The target is the mRNA interferase MazF from Pseudomonadota.

Target sequence: MALLYQPRPGEVVMCDFQGYVAPEMIKRRPVVVLARNRRNRQLVTVVPLSTTAPNPLEAYHHQLAQSPLPNAQGIACWAKCDMVATVSLARLDRCKAGRGKYVAPMLPTPDLASIRAGVAIALGVP

Starting minibinder: GEEEEEEEGGGERMSPATRAIFREALRPNKASLERILRKMKLRRLRRELARLARRFQRAIDANNARATVRRYAKLTRFWGRVLRLRAAQ

Predicted structure:
Amino acid sequence: MALLYQPRPGEVVMCDFQGYVAPEMIKRRPVVVLARNRRNRQLVTVVPLSTTAPNPLEAYHHQLAQSPLPNAQGIACWAKCDMVATVSLARLDRCKAGRGKYVAPMLPTPDLASIRAGVAIALGVP
Amino acid sequence: GEEEEEEEGGGERMSPATRAIFREALRPNKASLERILRKMKLRRLRRELARLARRFQRAIDANNARATVRRYAKLTRFWGRVLRLRAAQ
């Protein structure tokens, strides 16, 4: 189901990466929104989240202070900043938090700031 | 890694926007870690955080891209260590 609104930076939503090619993300995964596209309201830039510990751990991997995922609280969660991608709202949906309950949790400021730094590292931006 | 290696290889400068990104990562994350470590009464790790934060800030101020990335990586590993300790409580 496509989102009917352009999510804010820091919102955590589900993204369907159907059509991507392994080893890209190819399944439905949680993501955090980093940026809205100002010229195209149907686009946002996202970073995927994973409960699988990166190995090896790189500078562009950020462990979140707490998992934002409704069905995975208490489980360690990492942002994989090297997998930053721009996607259509058509790929996005809110996170299911229970029967008929859908949410888009907001990451705390420290986590979002670290993810931005991780993306800068992954892109080699001077 | 060695400080001397990063400073020797120094070279690349960062844009003002890139420096701002790293400054904005430092401030709130240091505050968050200090709060966590105080609640856990881990004075030794609070001292280590202060040292790591100073070194990271110095790399940013020196406008040294390689040093900044390397010191950020050390803070990231430290962050992960603190979160693992908290989970074991």
């Amino acid at each position: 189901m496509a989102l009917l609104y352009q999510p804010r930076p820091g919102e955590v939503v589900m993204c369907d990466f159907q059509g991507y090619v392994a080893p890209e993300m190819i399944k439905r995964r949680p993501v955090v929104v980093l940026a809205r596209n100002r010229r195209n309201r149907q686009l946002v830039t996202v970073v995927p989240l994973s409960t699988t510990a990166p190995n090896p751990l790189e500078a562009y991997h950020h462990q979140l202070a707490q998992s934002p995922l409704p069905n995975a609280q208490g489980i360690a969660c990492w942002a994989k900043c090297d997998m930053v991608a721009t996607v259509s709202l058509a790929r996005l949906d809110r996170c299911k938090a229970g029967r008929g309950k859908y949410v888009a949790p907001m990451l705390p400021t420290p986590d979002l700031a670290s993810i931005r730094a991780g993306v800068a590292i992954a892109l080699g931006v001077p | 890694g060695e400080e001397e290696e990063e400073e020797e290889g120094g070279g690349e400068r960062m844009s003002p926007a890139t420096r701002a990104i790293f400054r904005e990562a430092l401030r709130p994350n240091k505050a968050s870690l200090e709060r966590i470590l105080r609640k856990m009464k881990l004075r030794r790790l609070r001292r280590e955080l202060a040292r790591l934060a100073r070194r990271f800030q110095r790399a940013i101020d020196a406008n040294n891209a390689r040093a900044t990335v390397r010191r950020y990586a050390k803070l990231t590993r430290f962050w992960g260590r603190v979160l693992r300790l908290r989970a074991a409580q």

Nothing here is measured: all structures and effects on binding are computed predictions.

## Candidate 1: F22W+A25Y+N29Y

In the predictions, F22W+A25Y+N29Y appears to compromise binding severely. In the starting binder, F22 rests on target A117 and I121, A25 lies near the same helix, and N29 hydrogen-bonds to target S114 and the P110 backbone. The variant has no reliable bound structure. Three larger side chains on binder helix 1 may crowd the interface, though none can be blamed individually.

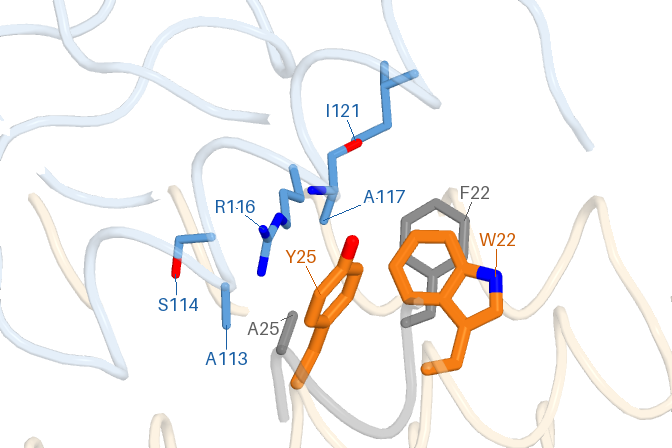
A25Y and F22W, with old side chains in gray, new ones in orange, and target A113, S114, R116, A117 and I121 in blue. Throughout, dashed lines are the polar contacts of just the one model drawn; the text counts only contacts that most of the models share.

## Candidate 2: Y72P

The Y72P variant is predicted to lose much of its affinity. Binder Y72, in helix 3, lies against target A117 and I121 and hydrogen-bonds to the S114 backbone. Proline removes the aromatic ring and probably distorts the helix, which could explain why the variant cannot be placed confidently.

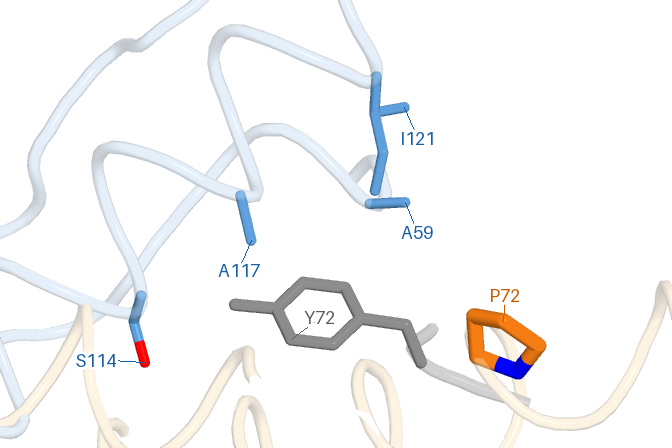
Y72P laid onto the earlier design's pose, beside target A59, S114, A117 and I121.

## Candidate 3: T18I+S32A+Y72F

With T18I+S32A+Y72F, the binder is modelled to grip the target better. Binder I18 trades threonine's hydrogen bond to target P126 for nonpolar contact with both V125 and P126. Binder A32 settles on target P110, which serine only grazes. Binder F72 gives up the bond to target S114 but packs against A59, S114, A117 and I121.

Hydrophobic packing seems to outweigh the lost hydrogen bonds, including those from binder S15 to target P126, although no substitution is isolated. All three carry forward in the current lead.

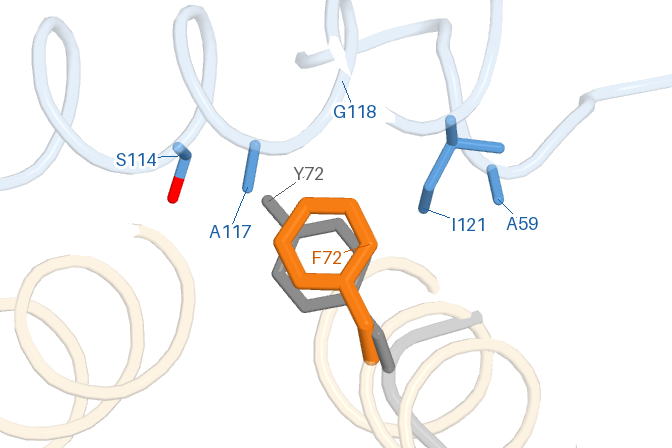
Y72F among target A59, S114, A117, G118 and I121.

## Candidate 4: F22L+E24A+R86K

The F22L+E24A+R86K variant is expected to bind far less tightly than the current lead. Binder L22 still meets target A117 and I121 but no longer reaches P126, and K86 loses arginine's hydrogen bond to the target A65 backbone. Position 24 stays marginal, so the other two substitutions are the likelier causes.

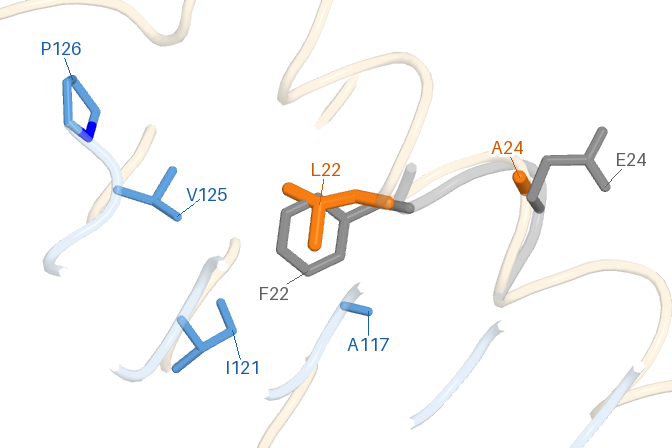
F22L and E24A, shown with target A117, I121, V125 and P126.

## Candidate 5: P28V+A32Y+W79E

As modelled, P28V+A32Y+W79E appears to weaken binding greatly. Binder W79 lies against target H62 and A65 and hydrogen-bonds to the Q63 backbone. Glutamate loses these contacts and brings a negative charge near target D111, probably causing repulsion. Binder V28 also loses target T109, while Y32 adds contact with target A65; their shares of the outcome are unknown.

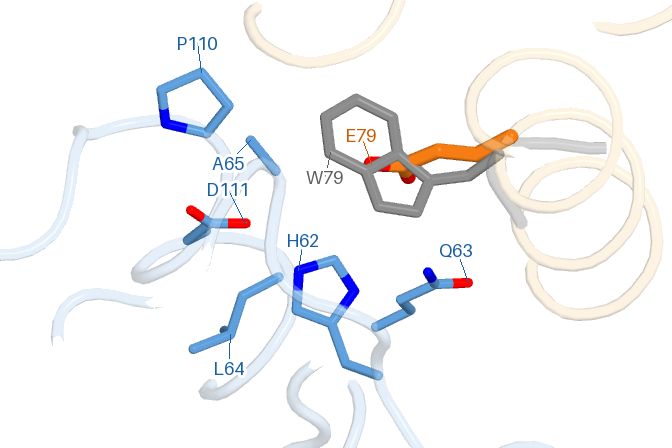
W79E near target H62, Q63, A65, P110 and D111.

## Candidate 6: A73I

The A73I variant is predicted to keep roughly the affinity of the current lead. The larger side chain makes firmer contact with target A59, but binder F72 loses its own contact with that residue. The two changes may cancel, and A73 stays.

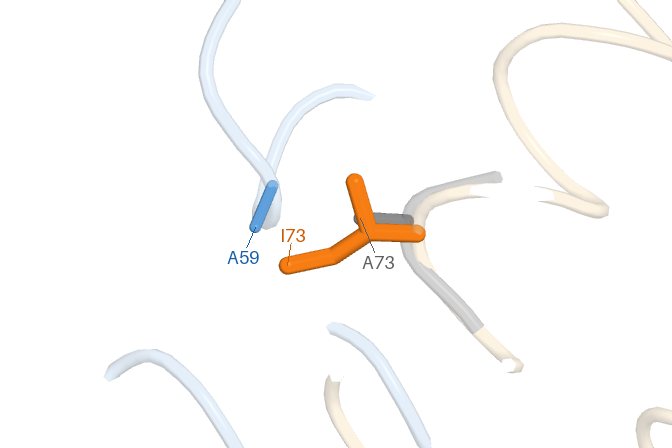
A73I beside target A59.

## Candidate 7: F22Y

With F22Y, the binder's predicted grip is worse. Binder F22 touches target A117, I121 and P126, whereas tyrosine keeps only A117. Binder V69 and F72 also lose target P126 and A59, respectively. The added hydroxyl probably suits this nonpolar patch poorly and displaces the ring.

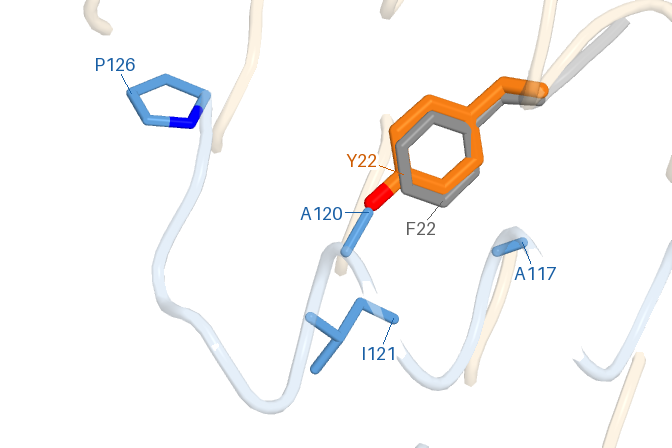
F22Y with target A117, A120, I121 and P126.

## Candidate 8: R86V

The R86V variant should, by prediction, bind less tightly than the current lead. Binder R86 reaches from late in helix 3 to hydrogen-bond with the target A65 backbone. Valine is short, has no side-chain donor and makes no lasting contact. Lysine also misses this bond in candidate 4, suggesting that positive charge alone is not enough.

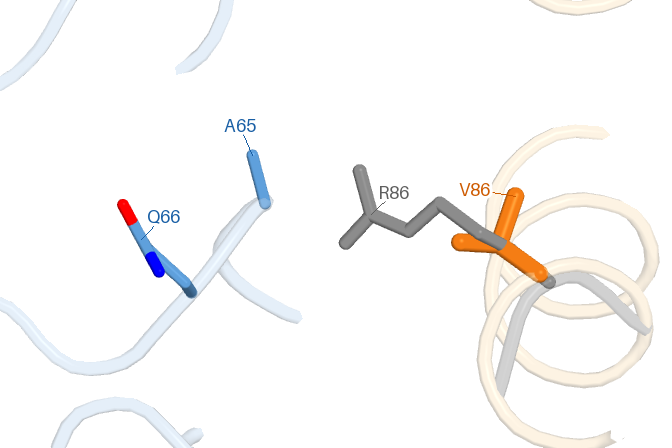
R86V near target A65 and Q66.

## Candidate 9: P28A

P28A appears to boost predicted binding. Alanine keeps proline's contacts with target T109 and P110, and nearby binder A25 now rests on target A113. That extra contact also occurs in candidates 4 and 5, so it may be only part of the explanation. Alanine plausibly lets helix 1 adopt a more regular shape without adding bulk. P28A joins the current lead.

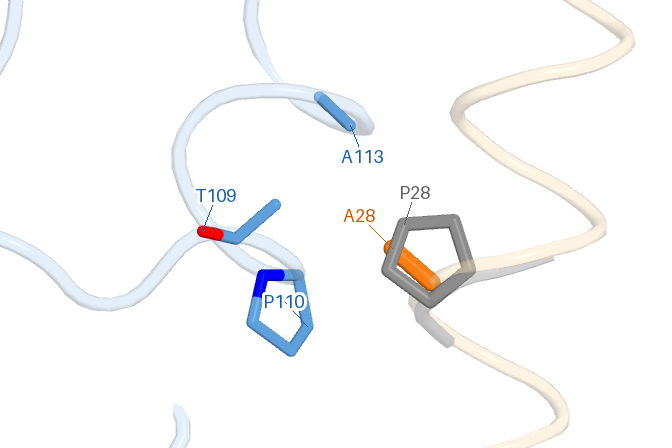
P28A beside target T109, P110 and A113.

## Candidate 10: A28I

The A28I variant is expected to suffer a large loss of affinity. Both side chains touch target T109 and P110, so the contacts do not explain the drop. A bulky, beta-branched residue may fit poorly where the two helices approach closely.

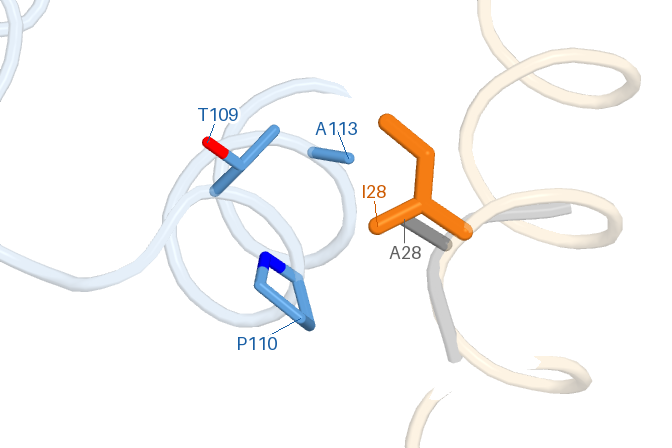
A28I beside target T109, P110 and A113.

## Candidate 11: I21H+A28M+L83M

With I21H+A28M+L83M, the binder is computed to grip far worse. In the current lead, I21 lies on target R116 and A117, A28 on target T109 and P110, and L83 on target Q63 and A65. No dependable complex emerges for the variant. Polarity at 21 or bulk at 28 could be responsible, but the three effects cannot be separated.

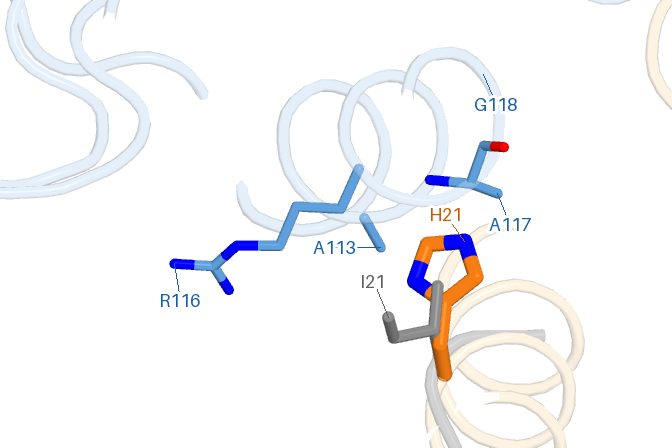
I21H laid onto the earlier design's pose, near target A113, R116, A117 and G118.

## Candidate 12: E24Y

The E24Y variant is predicted to bind much less tightly than the current lead. Tyrosine packs against target T109 and A113, which glutamate only skims. However, binder A28 loses target T109, and binder W79 loses both target H62 and its hydrogen bond to Q63. The new ring may shift the whole binder, gaining local contact at the expense of helix 3.

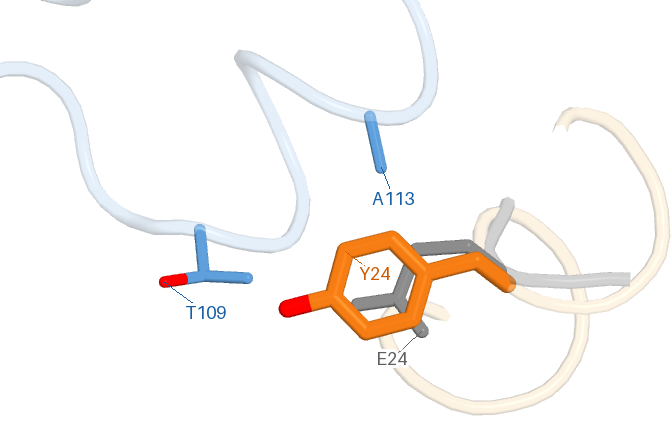
E24Y with target T109 and A113.

## Candidate 13: F22D+A32G+F72Y

By computation, F22D+A32G+F72Y appears to damage binding badly, and the bound arrangement becomes uncertain. Aspartate puts a charge where binder F22 covers nonpolar target A117, I121 and P126, a likely penalty. Glycine removes the methyl group that meets target P110 and may loosen helix 1. F72Y restores the starting residue, so it seems unlikely to disrupt the complex alone.

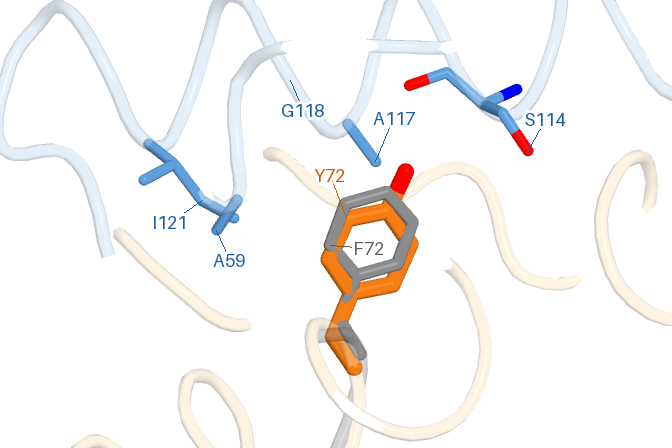
F72Y laid onto the earlier design's pose, among target A59, S114, A117, G118 and I121.

## Candidate 14: F22L

The F22L variant is predicted to lose affinity. Made without its partners from candidate 4, the substitution drops contact with target I121 and leaves only a light touch on A117 and P126. Hydrophobicity alone seems insufficient here, and phenylalanine's longer, flat side chain probably spans the patch better.

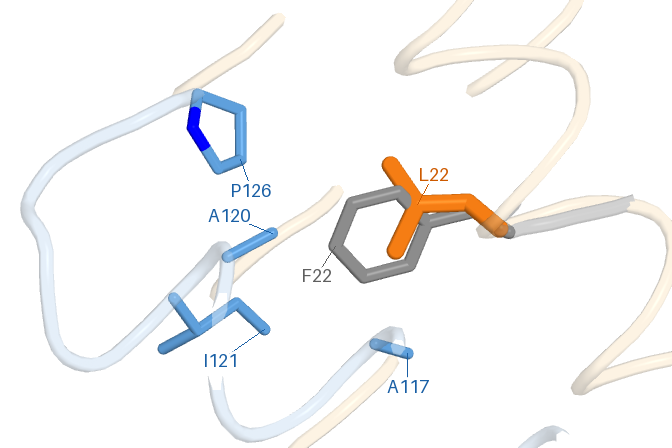
F22L with target A117, A120, I121 and P126.

## Candidate 15: E24L+N29L+L83V

With E24L+N29L+L83V, the modelled grip is about the same. Binder L29 gives up asparagine's hydrogen bonds to target P110 and S114, and V83 keeps target A65 but loses Q63. Meanwhile, binder L24 settles on target A113 and binder R84 gains a hydrogen bond to target Q63. Gains may offset losses, and the substitutions are not kept.

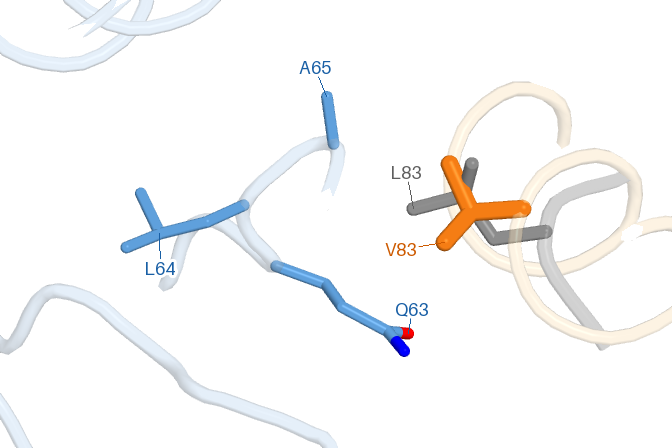
L83V beside target Q63, L64 and A65.

## Candidate 16: A28M+A65L+W79I

The A28M+A65L+W79I variant should bind far less tightly than the current lead, according to the prediction. Binder I79 only brushes the target, losing tryptophan's broad packing and its hydrogen bond to Q63. Binder M28 adds contact with target A113. Binder L65 still touches target P126, but F22 and V69 no longer do. Both the missing ring and crowding at the enlarged positions may contribute.

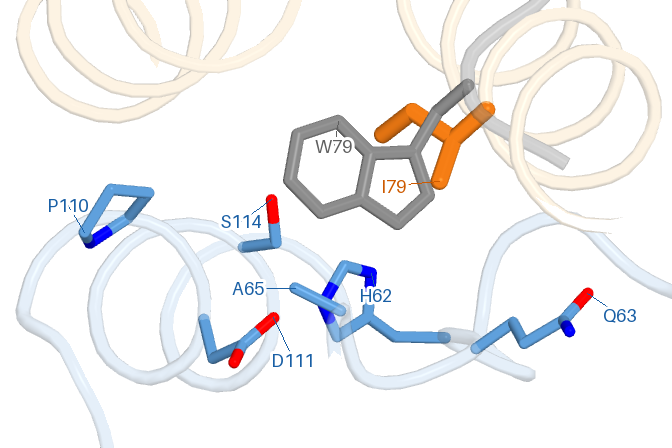
W79I with target H62, Q63, A65, P110, D111 and S114.

## The best design and what the target favors

The best design is candidate 9, which carries T18I+P28A+S32A+Y72F and is predicted to bind far better than the starting minibinder.

Final sequence: GEEEEEEEGGGERMSPAIRAIFREALRANKAALERILRKMKLRRLRRELARLARRFQRAIDANNARATVRRFAKLTRFWGRVLRLRAAQ

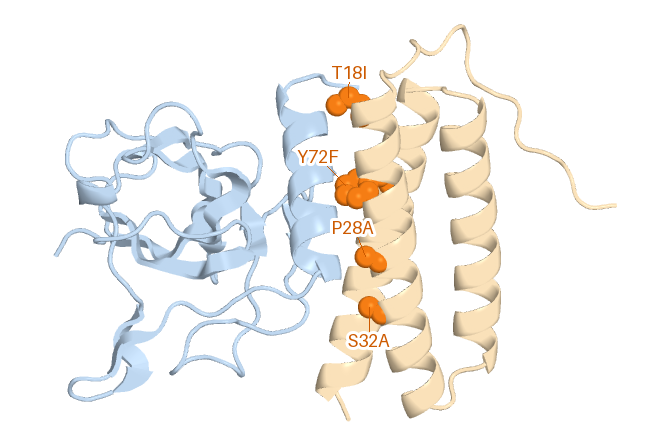
The final complex, with the target in pale blue, the binder in pale orange, and side chains that differ from the start as orange spheres.

The predictions favor a hydrophobic cluster over target A117, I121, V125 and P126, formed by binder I18, I21, F22, V69 and F72. Phenylalanine at 22 is especially well supported, since tyrosine and leucine each do worse as single substitutions. I18, A32 and F72 are favored as a group.

Near target T109 and P110, the predictions favor small side chains, most clearly alanine at binder position 28. Binder N29 supplies hydrogen bonds there, though these can be lost without net cost in one combination. Along target H62 to A65, the favored residues are long enough to reach the backbone and can donate a hydrogen bond: arginine at binder position 86 and, judging only from combined substitutions, tryptophan at 79.

The binder substitutions to avoid are proline at 72, bulk at 28, tyrosine at 24, polar groups at 22 and, probably, a negative charge at 79 near target D111. An added contact tends to bring no predicted benefit when it displaces an existing one.